Scientist: The target is a carboxymuconolactone decarboxylase-like domain-containing protein from unclassified Syntrophus, or possibly one domain of it.

Target sequence: MKLRFSLISRRIFLNTLFGGWLAAFCSGTFYALTRFAFPTLGKEPDFVVLNRKDFEDLANNSVKPFPWGGVVGLYFKKIDGSIIALKGVCTHMECNVAYKPAFVFEQARSKKFVMEQPHIPPKYKHLISIAVAAAVESRMCATVFMKGAAKAGVSKEEIAEAIMVARQARASTIFATAVEGFEELLK

Starting minibinder: PQVYFNRQGGYWILIIIDDDNDRIIPIHAYSADLLKRRVRRVVRELGVNMSDDEIRRAFRLIDQ

Here is the predicted structure of the unmutated complex.
């Protein structure tokens, strides 16, 4: 009697232990899957609260990043002192930037990356940029790039030579542009 | 409080500069109506000192 009851009691005990372990494992697994699948089941903030003192010394036409609901936000003070915020979703190929301040931020980062490439020394990258701006007839870009090159120590003579190269390259396209017209005239 | 508004692609964005509490509160939404609801909730829950007239002016910025 005692041995048979002990064997039945042991089986019930082991089944209860296994059932309890399985329930704990399933509950833990369900919780983990729920948190992974729905990481926002907790209240997701619709807004962020920033300390004004961290931003009060921001110069006009400048930007400062802040955390915005799991992405980067950009606090931009315009030239006139008015404020905008931009949602900076820039992970590899998904930049959601649609306003000039965000373009300024992305442009500065892209410029830094290009200037840091190792094969062309920075001086010649400045000169290439000047020549390209001149060849596409952008007065604003040419002026900005020439000033930046001079500030970086590029000589006025080197800048003038970059302009001469751009002029020569541009001049070569004039005859190519006219070729079809001359062909018509000579028929 | 100073209020600024801007659009960005598919987003409506409003910024509340709450000088009384040294806070800046950027709010975004995918529609104008959702942004207005979020602004009202922020003003209520954070105790932002905005009158009904100030809230209406903010909503006019959103609707422009």
């Amino acid at each position: 009697m005692k041995l048979r009851f002990s064997l039945i009691s042991r089986r019930i005990f082991l089944n209860t232990l296994f059932g309890g372990w399985l329930a704990a494992f399933c509950s833990g697994t369900f919780y983990a899957l729920t948190r992974f699948a729905f990481p926002t089941l907790g209240k997701e903030p619709d807004f962020v609260v920033l300390n004004r003192k961290d931003f009060e010394d921001l110069a006009n036409n400048s930007v400062k990043p802040f955390p915005w609901g799991g992405v980067v936000g950009l606090y931009f003070k315009k030239i006139d002192g008015s404020i905008i915020a931009l949602k900076g979703v820039c992970t590899h190929m998904e930049c959601n930037v649609a306003y000039k301040p965000a373009f300024v931020f992305e442009q500065a980062r892209s410029k830094k990356f290009v200037m840091e490439q190792p094969h062309i020394p920075p001086k010649y990258k400045h000169l290439i940029s000047i020549a390209v701006a001149a060849a596409v007839e952008s007065r604003m870009c040419a002026t900005v790039f020439m000033k930046g090159a001079a500030k970086a120590g590029v000589s006025k003579e080197e800048i003038a030579e970059a302009i001469m190269v751009a002029r020569q390259a541009r001049a070569s396209t004039i005859f190519a542009t006219a070729v079809e017209g001359f062909e018509e005239l000579l028929k | 409080p100073q209020v600024y508004f801007n659009r960005q692609g598919g987003y409506w964005i409003l910024i509340i500069i709450d000088d009384d509490n040294d806070r800046i509160i950027p709010i975004h939404a995918y529609s104008a109506d959702l942004l207005k609801r979020r602004v009202r909730r922020v003003v209520r829950e954070l105790g932002v000192n905005m009158s009904d007239d100030e809230i209406r002016r903010a909503f006019r910025l959103i609707d422009q």

Colleague: The structures, and every verdict on whether a mutation strengthens, weakens or maintains binding, are computed rather than measured.

Scientist: What does R38A do in the binder's first helix?

Colleague: It is predicted to be beneficial and becomes the parent sequence. Binder Arg38 forms a salt bridge with target Asp46, which alanine hardly reaches. Binder His28 also loses a hydrogen bond to target Trp68. However, binder Pro26 and His28 gain backbone hydrogen bonds to target Val48 and Asp46, respectively, and binder Ile27 meets target Phe47. Removing the long arginine may let the binder's third strand pair more closely with the target's strand.

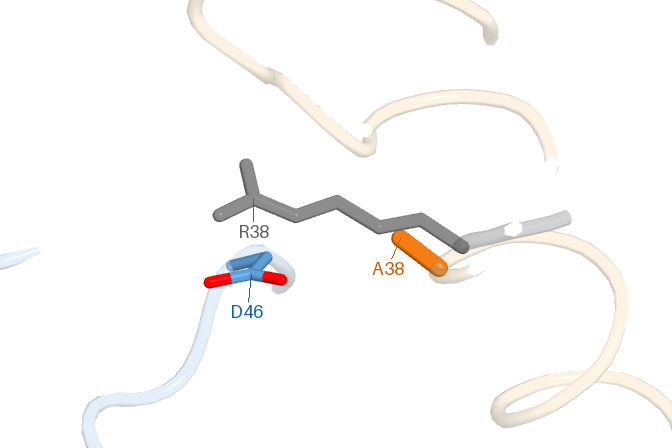
R38A beside target Asp46, with the old side chain gray, the new one orange and the target blue. The close-ups each come from a single predicted structure, whose polar contacts are dashed; the description keeps to bonds found in a majority of the models.

Scientist: What about P26Y/H28W in that third strand?

Colleague: Predicted affinity is far lower, so the parent sequence stays. Binder Pro26 rests against target Val48, Leu50, Phe66 and Trp68, and binder His28 against target Asp46, Trp68 and Lys87. The mutant cannot be placed reliably. Two large rings may overcrowd this surface, but neither can be blamed alone.

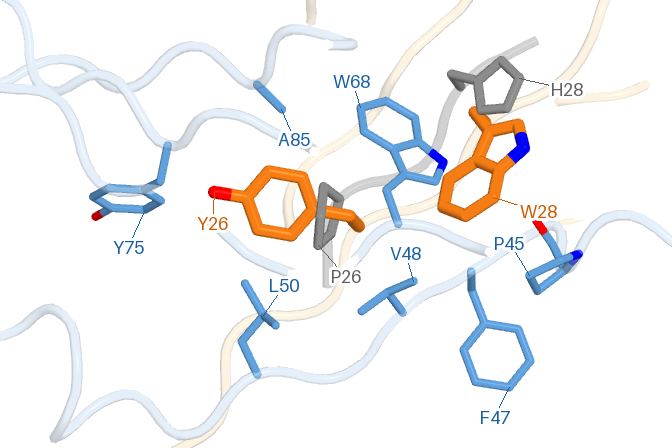
P26Y/H28W with target residues including Val48, Leu50 and Trp68.

Scientist: And P26I/H28N at the same positions?

Colleague: Predicted binding is improved, and both mutations carry forward. Binder Ile26 keeps target Phe66 and Trp68, trading packing against Val48 and Leu50 for Ala85. Binder Asn28 stays against target Trp68 but lacks histidine's hydrogen bond to Lys87. Both backbone bonds survive, and binder Ala29 reaches target Pro45, although a few other contacts loosen. Isoleucine favors strands and plausibly suits this hydrophobic patch, but the trial does not separate the two mutations.

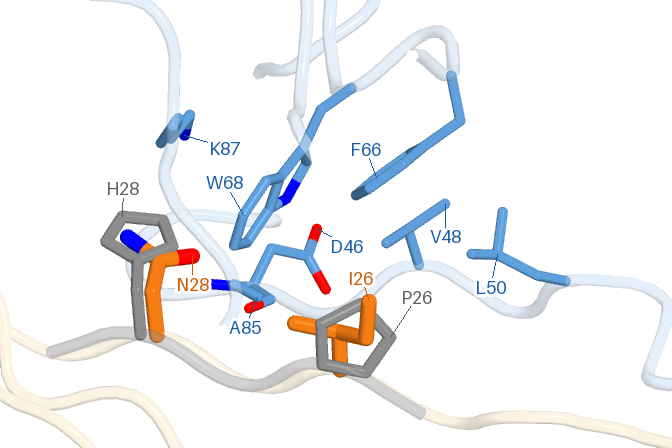
P26I/H28N with target residues including Phe66, Trp68, Ala85 and Lys87.

Scientist: How does I25V/N28M fare?

Colleague: It is predicted to be neutral and is not adopted. At binder position 25, either side chain only grazes target Phe47, Val48 and Val49. Binder Met28, like asparagine, bonds through its backbone to target Asp46 and touches Trp68, so the asparagine amide seems dispensable here.

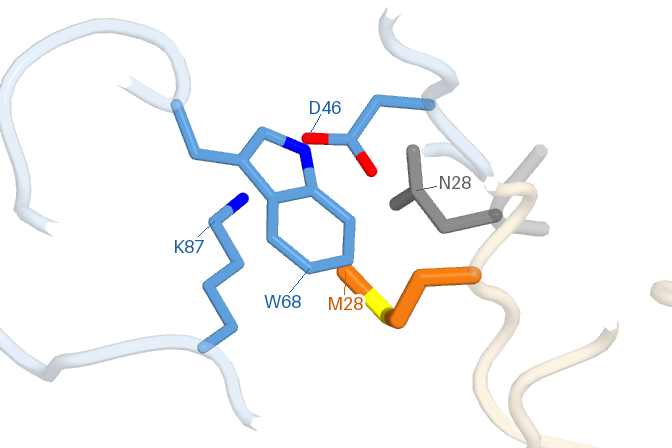
N28M with target Asp46, Trp68 and Lys87.

Scientist: What happens with I27T, on the same strand?

Colleague: It is expected to reduce affinity, so binder Ile27 stays. Threonine still touches target Phe47 and adds a hydrogen bond to the Asp46 backbone. But binder Asn28 loses its own backbone bond to that residue, and binder Ala29 leaves target Pro45. The new polar bond may come at the expense of strand pairing, and threonine offers the aromatic ring less hydrophobic surface.

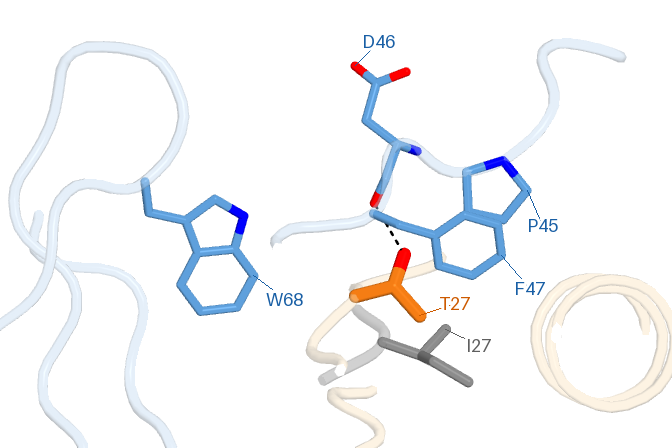
I27T with target Pro45, Asp46, Phe47 and Trp68.

Scientist: And the combination I24D/I26W/N28M?

Colleague: Predicted binding is greatly reduced, and the parent sequence stands. Binder Ile24 lies against target Arg52, Phe55 and Tyr75, and binder Ile26 against target Phe66, Trp68 and Ala85. No dependable arrangement emerges for the mutant. Since N28M is tolerated alongside I25V, the likelier causes are a charge among aromatic rings at 24, excess bulk at 26, or both.

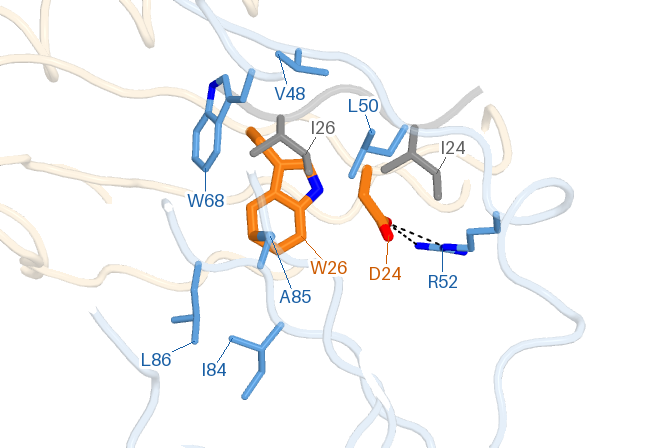
I24D/I26W with target residues including Leu50, Arg52, Trp68 and Ala85.

Scientist: What does D22W do, near the start of the strand?

Colleague: Predicted binding is essentially unchanged, so binder Asp22 remains. Its salt bridges to target Arg52 and Lys53 give way to tryptophan lying against Arg52, while the backbone bond to Arg52 persists. Either the new contact compensates or those salt bridges contribute little.

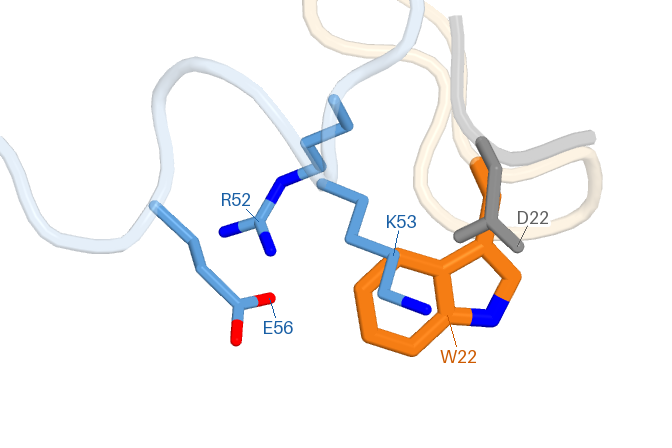
D22W with target Arg52, Lys53 and Glu56.

Scientist: How about A29I/Y30R/V42S, spanning strand, loop and helix?

Colleague: That set is predicted to be strongly deleterious and is dropped. In the parent sequence, Ala29 touches target Pro45, Tyr30 brushes target Glu44, and Val42 meets target Phe47. None of the replacements holds a stable contact, and binder Tyr11 loses target Lys87. Small, polar serine may leave Phe47 less covered, though the other mutations could matter as much.

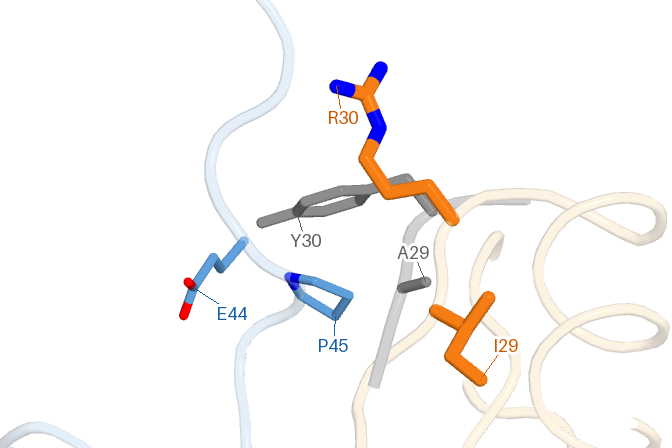
A29I/Y30R with target Glu44 and Pro45.

Scientist: What about R23A, back on the third strand?

Colleague: Predicted affinity is about the same, and the mutation is not kept. Binder Arg23 leans on target Val49, whereas alanine only skims Val49, Leu50 and Arg52. That side-chain contact appears to add little.

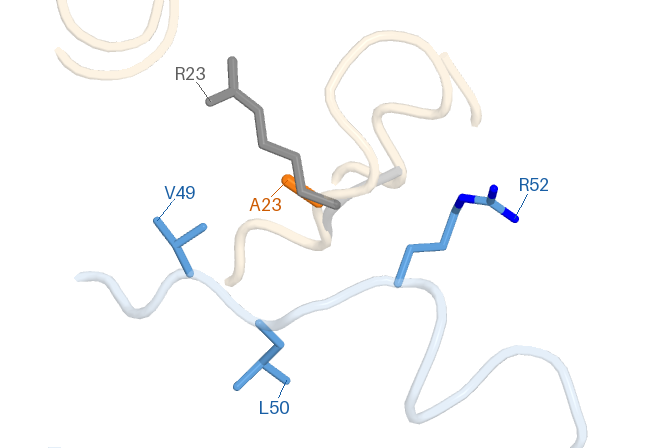
R23A with target Val49, Leu50 and Arg52.

Scientist: What comes of Y4F/L34E/A38E?

Colleague: It is expected to enhance affinity and becomes the parent sequence. On the binder's first strand, Phe4 touches target Ser82 and Ile83 just as tyrosine does. In its helix, Leu34 and Ala38 have no lasting target contact, but both glutamates reach target Pro45. Binder Tyr30 also settles against target Glu44, while binder Ala29 eases away from Pro45. The glutamates' methylene groups may help cover this target loop, although no single mutation can take the credit.

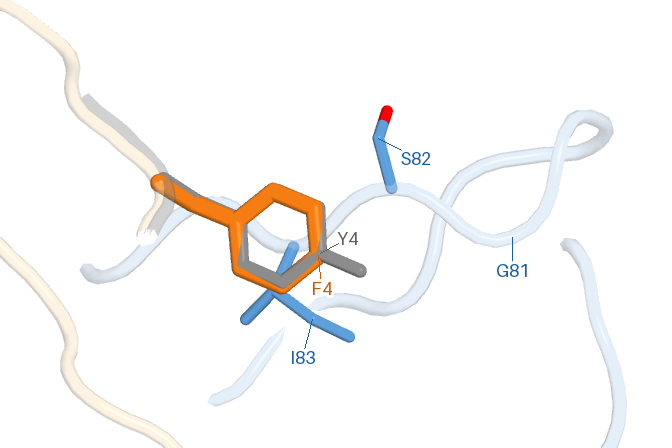
Y4F with target Gly81, Ser82 and Ile83.

Scientist: And A29F/V42S on this background?

Colleague: Predicted affinity is much lower, so neither is retained. Binder Phe29 engages target Pro45 more than alanine does, but binder Glu34 and Glu38 lose it. Binder Ser42 gives up valine's contact with target Phe47, and binder Tyr11 again loses target Lys87. Both trials containing V42S also enlarge position 29, so lost hydrophobic contact and added bulk remain competing explanations.

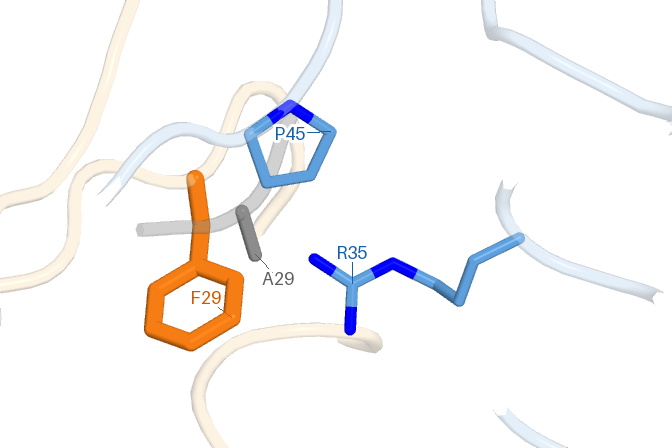
A29F with target Arg35 and Pro45, the old binder overlaid on the new pose.

Scientist: What does D22N do?

Colleague: It is predicted to be neutral, leaving the parent sequence as it is. Binder Asn22 loses aspartate's salt bridge to target Arg52, touches Lys53 and keeps the backbone bond to Arg52. Together with D22W, this suggests that the position needs no negative charge.

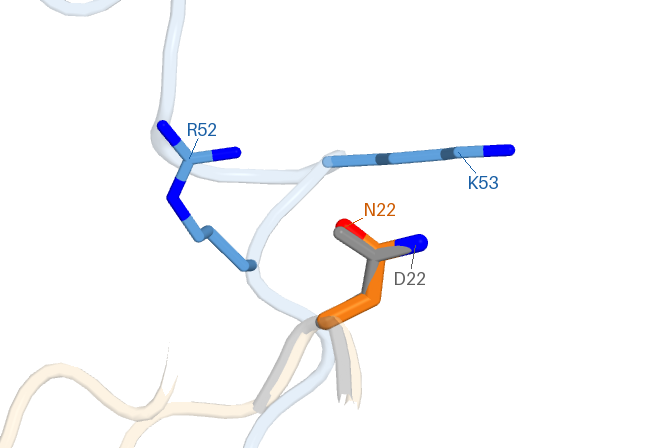
D22N with target Arg52 and Lys53.

Scientist: How does N28H/E34L/E38R, which restores three starting residues, compare?

Colleague: Predicted binding is reduced, and the set is discarded. Binder His28 regains its hydrogen bond to target Lys87, and binder Arg38 and Arg41 form salt bridges with target Asp46. However, the glutamates' contacts with target Pro45 vanish, and binder Tyr30 leaves target Lys43 and Glu44. Covering that loop may be worth more than the salt bridges, which would agree with R38A.

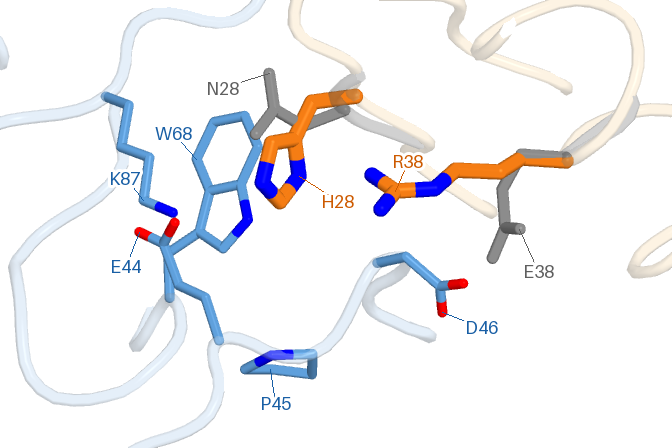
N28H/E38R with target Glu44, Pro45, Asp46, Trp68 and Lys87, the old binder overlaid on the new pose.

Scientist: What about L46Y, farther along the binder's helix?

Colleague: Predicted affinity holds roughly level, so binder Leu46 stays. Tyrosine preserves leucine's contact with target Phe47 and adds Val49, which binder Ile25 now touches too. There seems to be room for a ring, but the extra contacts bring no clear benefit.

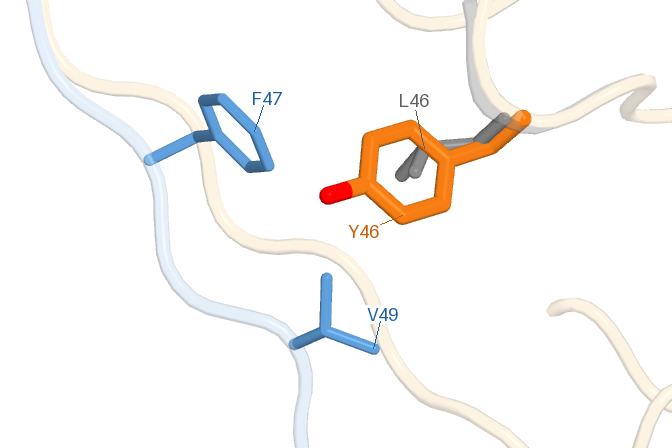
L46Y with target Phe47 and Val49.

Scientist: And F4A in the first strand?

Colleague: Predicted binding is about unchanged, and the parent sequence keeps Phe4. Alanine retains target Ile83 but loses Ser82. Meanwhile binder Gln8, Ile15 and Ile17 pick up target Lys87, Ile83 and Arg52, respectively. The ring appears unnecessary, perhaps because those adjustments compensate.

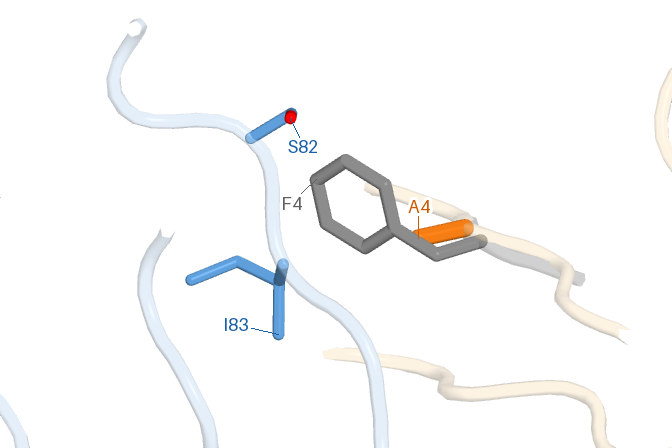
F4A with target Ser82 and Ile83.

Scientist: Which design is best overall?

Colleague: The one carrying Y4F/P26I/H28N/L34E/R38E relative to the start. Its predicted binding is greatly improved, and its interface is modelled with confidence.

Final sequence: PQVFFNRQGGYWILIIIDDDNDRIIIINAYSADELKREVRRVVRELGVNMSDDEIRRAFRLIDQ

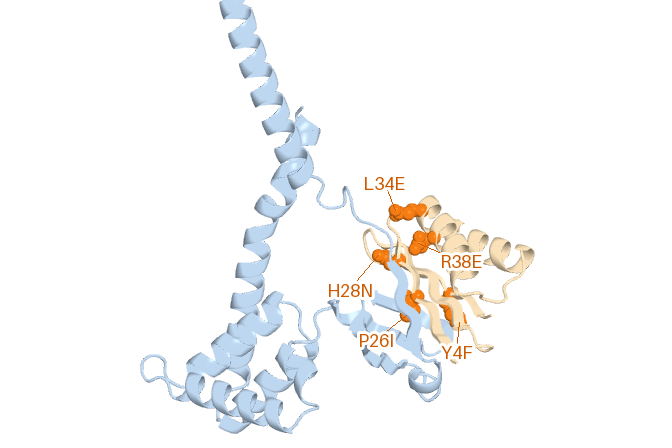
The whole final complex, with the target pale blue, the binder pale orange and side chains that differ from the start as orange spheres.

Scientist: So what does this target want from a binder?

Colleague: The predictions favor a paired strand, with binder positions 22, 24, 26 and 28 making backbone hydrogen bonds to target Arg52, Leu50, Val48 and Asp46. They favor medium-sized hydrophobic side chains along it: Ile24 against target Phe55 and Tyr75, Ile26 against target Phe66 and Trp68, and Ile27 against target Phe47, which binder Val42 and Leu46 also cover. They also favor designs in which binder Tyr30, Glu34 and Glu38 reach the target loop from Lys43 to Pro45. Binder Asn6, Gln8, Tyr11, Ile13 and Ile15 meet the target strand from Ile84 to Lys87, though no trial varies them.

Binder positions 4, 22, 23, 25 and 46 tolerate the substitutions tried, and 28 accepts asparagine or methionine. The predictions argue against arginine at 38 and threonine at 27, despite the polar bonds they offer. With less certainty, because these mutations come in groups, they also discourage aspartate at 24, large rings at 26 and 28, and bulk at 29 combined with serine at 42.